# Nanobody variants against a bacterial G domain-containing protein

The starting design is a 120-residue nanobody (VHH) with no reliably predicted position on its target, a G domain-containing protein from Pseudomonadota.

Target: MRKVFLLTGFNNWGKTTLIYDLFGKRRFLKHIPHVYSGKNFCVIPQSNDDLGEPGYIDAYKDRVNKALSNWGTPGYIFSAFCPTKEPTNDSSRIISSIYSGDNVYIIPIVYKWCGHAKLILPKIEDYYKMHKNVQVHPLSSKMTGTPKLKELQKVIAPLL

Starting design: EVQLVESGGGLVQPGGSLRLSCAASGFIFQDSYDHWVRQAPGKGLEWIGRIFNDGNTLYAPSLKSLVTISRDNSKNTLYLQMNSLRAEDTATYYCVRSEFIGGIGEWGHWGQGTTVTVSS

Backbone model:
Amino acid sequence: MRKVFLLTGFNNWGKTTLIYDLFGKRRFLKHIPHVYSGKNFCVIPQSNDDLGEPGYIDAYKDRVNKALSNWGTPGYIFSAFCPTKEPTNDSSRIISSIYSGDNVYIIPIVYKWCGHAKLILPKIEDYYKMHKNVQVHPLSSKMTGTPKLKELQKVIAPLL
Amino acid sequence: EVQLVESGGGLVQPGGSLRLSCAASGFIFQDSYDHWVRQAPGKGLEWIGRIFNDGNTLYAPSLKSLVTISRDNSKNTLYLQMNSLRAEDTATYYCVRSEFIGGIGEWGHWGQGTTVTVSS
């Protein structure tokens, strides 16, 4: 079963920086696998907040199709994600549309990098609880930079 | 308490342009997504677009070339510029602010709306 890691937060919450740091690169070419911990990932670096719901779904399809054409069926997906519940951008609907057959790991960035805003984990858990295939694994620290990357690595290691 | 007040609606001729404003109060330190939506008489809501506090925008594909959303953070005011107006643009226009409280981005605060009528 495919494993999908959704690094979850709003814009400017550090999603993109963490993805760049995790894979050691700032460009994610569609035609090659991106390796982390010996696993070949398909990486979707822009969230549904960057692209909108239809744009995110299209980006997913394009990257999976490019993977199939060039290197194989992706067993692992790592994506930026935004927990929106808007009529035109519903993150729960995205999961139902394209990730329903997967092991889905929502990884909330609990604290914004500035420390002034945080997610309420029970609300995140409640919003996604209808999905039997979804688990929530938070990054709960206020840390930034390399310590935050190490936190992310520790959270995903047992899930790989 | 968040308050949103739209203004700038009125009667405009086909082919004309109009700028709508949305003055916001009550939340000046939160990251926010501000949306414009409209409702034509007897129709459902149509999303126009949104802007984040860093200036990033996203528009409905069918309206992308006709509208521009901007924000003046010093005045806490959201704008919708509409060009090449047609009769089908006749609607009540609302600004909507997404709430980040609680960790889910939901449409939480609405203005009362401003009416645009496009007619000869």

Structures and binding changes here come from a model that predicts and scores each interface, not from measurement. Residues are numbered sequentially along each chain, with no antibody numbering scheme. Each round makes an edit to the current lead, the best-scoring nanobody so far, and is compared with it. CDR1, CDR2 and CDR3 are the nanobody's variable loops.

Round 1. S98Y, in CDR3, scores below the starting design. A small hydroxyl side chain gives way to a bulky aromatic one. Neither version docks convincingly, so the loss cannot be traced to a contact, and S98 stays.

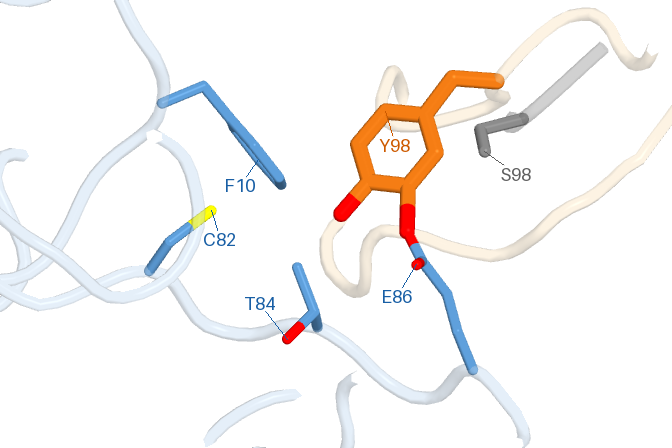
S98Y is shown near target F10, C82, T84 and E86, with the old side chain gray, the new one orange and target residues blue. In every panel, a dashed line is a polar contact in that particular model; the text counts only contacts that most of the models share.

Round 2. G103K, also in CDR3, reduces predicted binding and is dropped. Lysine adds a long, positively charged side chain and restricts a backbone that glycine leaves flexible. With both placements uncertain, there is no telling which effect matters.

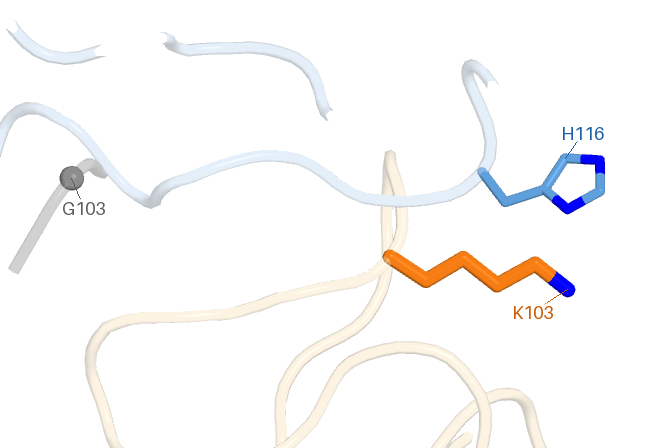
G103K is shown near target H116, with the old binder laid onto the new pose.

Round 3. G102E leaves predicted binding essentially unchanged. Adding a negative charge to this part of CDR3 does not settle the nanobody on the target, and the glycine is kept.

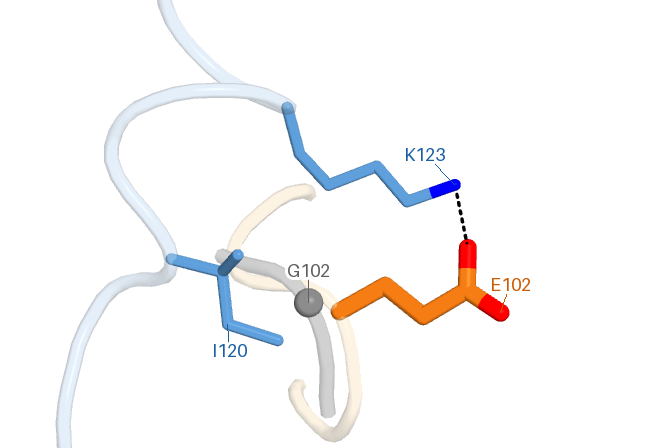
G102E is shown with target I120 and K123.

Round 4. Y33N, in CDR1, scores about level with the current lead and is not adopted. A small polar amide replaces a large ring, but the placement remains too uncertain to assign contacts to either.

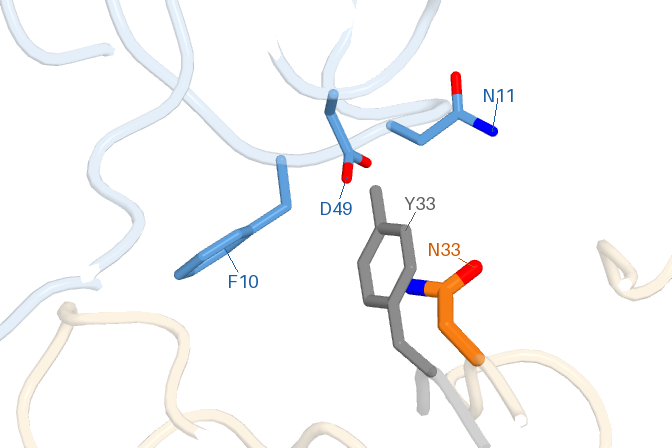
Y33N is shown with target F10, N11 and D49.

Round 5. L58I, in CDR2, makes little difference to the calculation. The edit only moves the branch point of a hydrophobic side chain, and no dependable binding mode emerges. L58 remains.

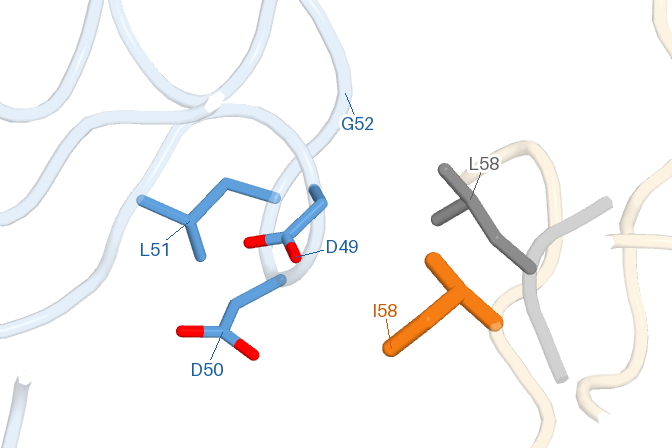
L58I is shown with target D49, D50, L51 and G52.

Round 6. H35E, in CDR1, is disfavored by the calculation. It exchanges a mostly neutral ring for a negative carboxylate, though neither structure is reliable enough to explain the penalty. The starting design is still the current lead.

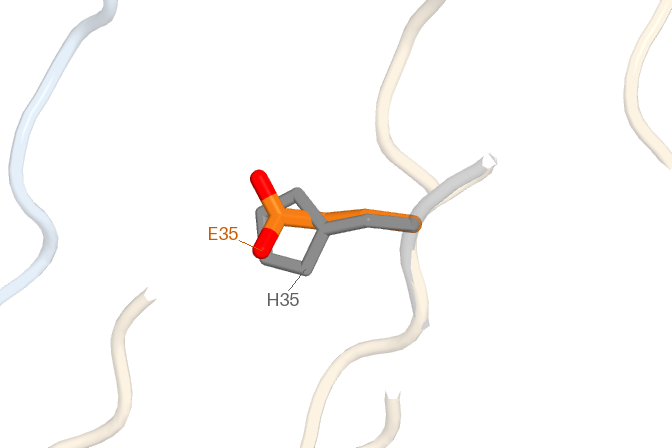
H35E is shown with the old binder laid onto the new pose and no target residue close enough to draw.

Round 7. F100V, in CDR3, improves predicted binding and becomes the current lead. The nanobody now takes a well-defined position, with V100 resting against target F10. Valine keeps the hydrophobic character that suits an aromatic neighbor while taking up less room. A plausible reading is that phenylalanine is too large to let the loop seat here.

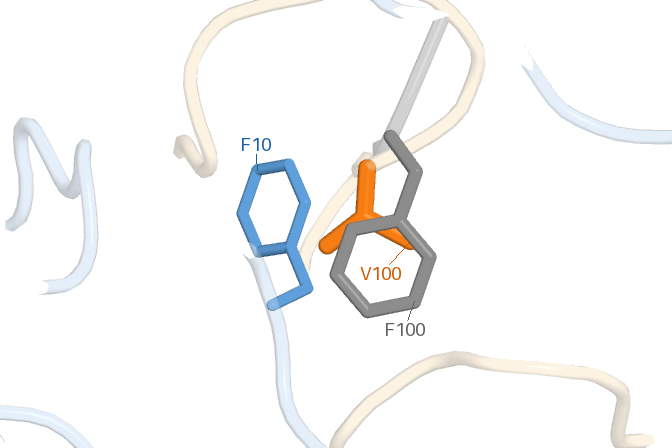
F100V is shown with target F10.

Round 8. G105R, in CDR3, scores above the current lead and is carried forward. The glycine already forms backbone-to-backbone hydrogen bonds with target P83 and K85. Arginine keeps them, lies against target F10, T84 and E86, and makes a salt bridge to target D49. Its long hydrocarbon stem and charged tip suit this mixed aromatic and acidic surface. Elsewhere, binder I101 gains a backbone hydrogen bond to target K123, binder E106 forms a salt bridge with that lysine, and binder W107 meets target T88, while binder I104 loses contact with target T84. The gain may therefore be spread across the loop.

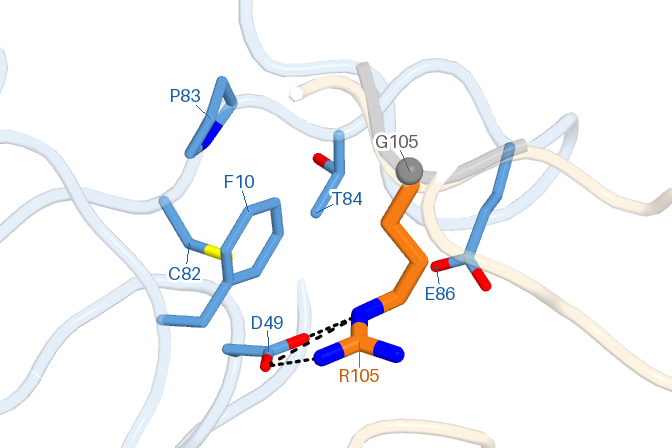
G105R is shown with target F10, D49, C82, P83, T84 and E86.

Round 9. With R105L, predicted binding is about unchanged. Leucine retains the backbone bonds and the packing against target T84 and E86, but gives up target F10 and the salt bridge to target D49. This suggests that the positive charge is dispensable, and that the advantage over glycine may come from covering the surface both side chains reach. R105 stays.

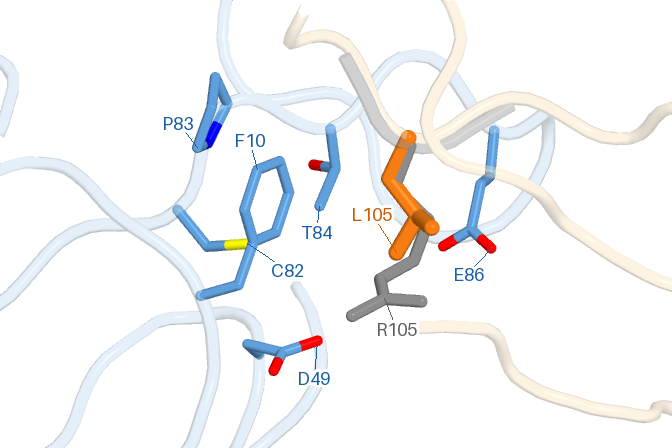
R105L is shown with target F10, D49, C82, P83, T84 and E86.

Round 10. R105F scores far below the current lead and is discarded. The nanobody no longer has a trustworthy placement. Since leucine is tolerated, loss of charge alone is an unlikely cause. More probably, a broad, rigid ring cannot fit where the more adaptable arginine and leucine do without disturbing the backbone pairing with target P83 and K85.

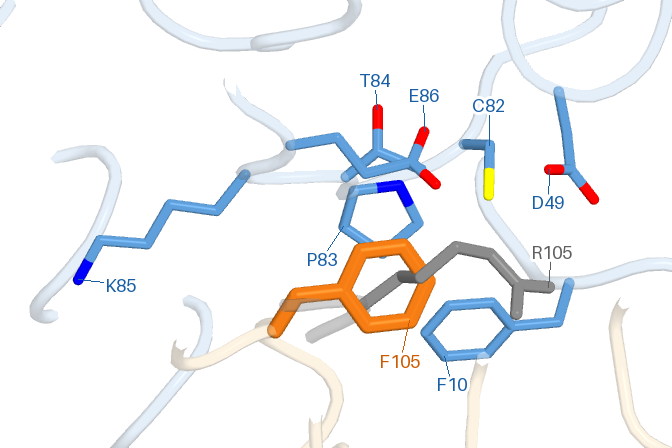
R105F is shown with target F10, D49 and the stretch from C82 to E86.

Round 11. I104N, in CDR3, sharply reduces predicted binding. Isoleucine nestles against target K85 and the helix residues K123, I124 and Y127, whereas the asparagine variant has no settled position. The lysine stems, isoleucine and tyrosine ring offer a largely nonpolar surface, which probably cannot repay a polar amide for the water it must shed. I104 is retained.

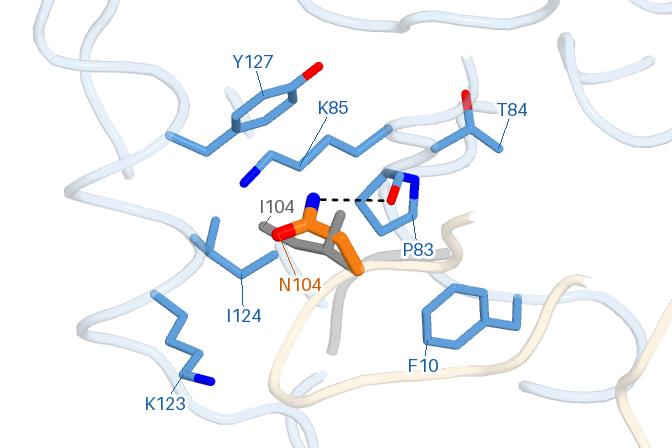
I104N is shown with target F10, P83, T84, K85, K123, I124 and Y127.

Round 12. The calculation disfavors H35N, in CDR1. Histidine hydrogen-bonds to target E86, while asparagine makes no lasting contact, perhaps because its reach is shorter. Binder Y33 also loses its hydrogen bond and packing with target D49, and a new salt bridge from binder R50 to that aspartate apparently does not compensate. H35 stays, having scored above both replacements, although glutamate was tried before the nanobody had a defined position.

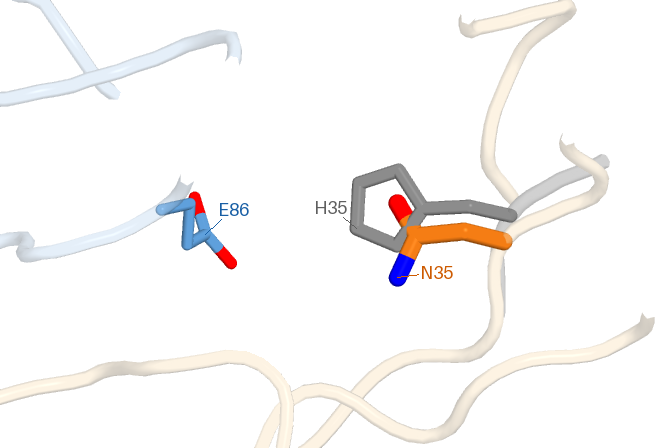
H35N is shown with target E86.

Round 13. Q30D, in CDR1, scores about the same as the current lead. Glutamine only grazes target K112 and H116, while aspartate forms a salt bridge with K112. The charges are complementary, but the new contact brings no clear benefit, so the edit is not kept.

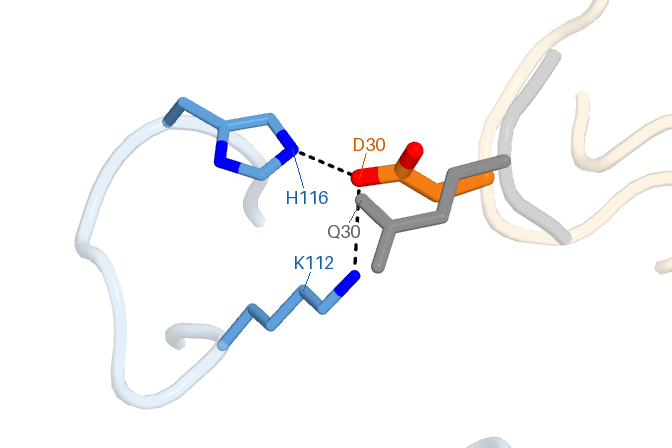
Q30D is shown with target K112 and H116.

Round 14. Y33V, in CDR1, is favored by the calculation and joins the current lead. Tyrosine both touches and hydrogen-bonds to target D49, yet valine has no consistent target contact. Instead, binder F52 now lies against D49, and binder R105 turns its packing with target E86 into a salt bridge. Removing the ring may let these neighbors fit better. Asparagine also removes it, without benefit in round 4, but that design lacks V100 and R105 and has no settled interface to refine.

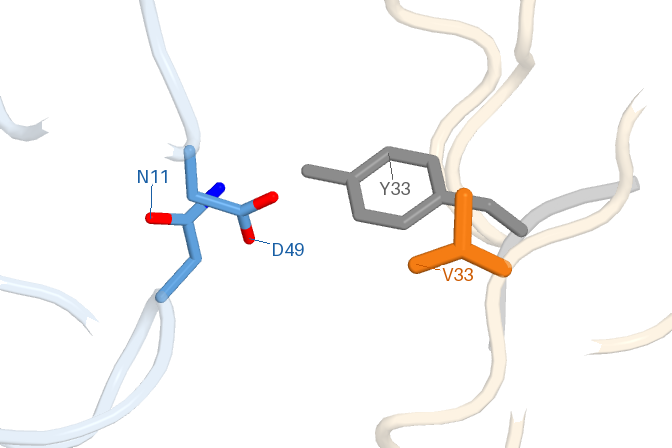
Y33V is shown with target N11 and D49.

Round 15. W107F, in CDR3, leaves predicted binding much as it is. The smaller ring still covers target E86 and P87 but no longer reaches target T88, which suggests that this last contact adds little. W107 is kept.

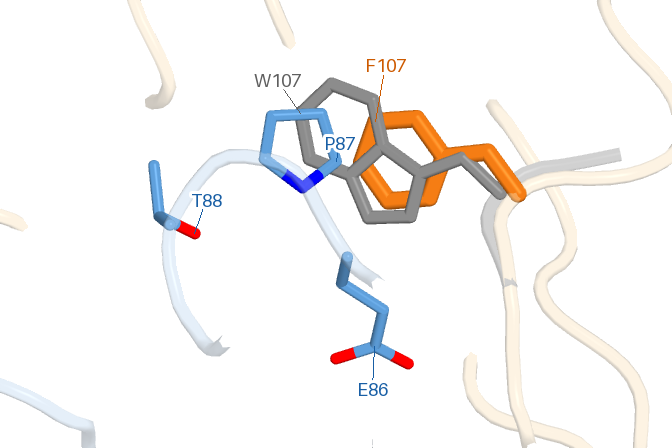
W107F is shown with target E86, P87 and T88.

Round 16. Q30D, now made alongside V33, scores above the current lead and is adopted. Glutamine's hydrogen bond to target K112 becomes a salt bridge, plausibly a more favorable pairing with the positive lysine. The same bridge brings no gain in round 13, where the only sequence difference is Y33. The edit's value thus seems to depend on its surroundings, though the contacts do not show why.

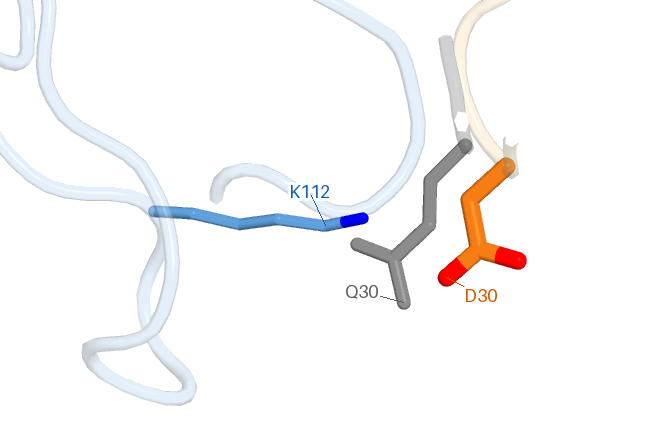
Q30D is shown with target K112.

The best design of the series is Q30D/Y33V/F100V/G105R. It scores far above the start, and its interface is predicted with moderate confidence.

Final design: EVQLVESGGGLVQPGGSLRLSCAASGFIFDDSVDHWVRQAPGKGLEWIGRIFNDGNTLYAPSLKSLVTISRDNSKNTLYLQMNSLRAEDTATYYCVRSEVIGGIREWGHWGQGTTVTVSS

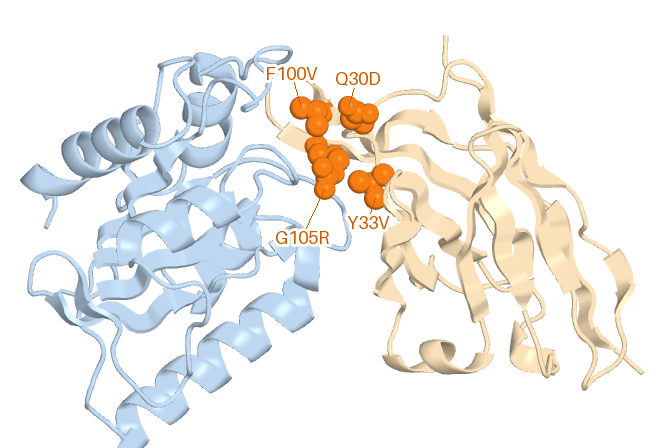
The whole final complex is shown with the target pale blue, the binder pale orange and the side chains that differ from the start as orange spheres.

Against this target, the predictions favor an interface carried mainly by CDR3, with the backbone of binder R105 paired to target P83 and K85, and that of binder G102 to target I120. They favor a compact hydrophobic residue at binder position 100, against target F10, and a nonpolar one at 104, against target K85, I124 and Y127. Position 105 accepts arginine or leucine, with arginine able to bridge to target D49 and E86. At 107, either tryptophan or phenylalanine serves to cover target E86 and P87.

Around that loop, the calculation prefers histidine at binder position 35, valine over tyrosine at 33 and, with that valine present, aspartate at 30 facing target K112. Binder S98 hydrogen-bonds to target E86. Binder R50 and F52 meet target D49, and framework W47 meets target T88, although no edit tests those residues.

The predictions argue most strongly against phenylalanine at binder position 105 and a polar amide at 104. They also disfavor phenylalanine at 100, glutamate or asparagine at 35 and, in the starting design at least, tyrosine at 98 and lysine at 103.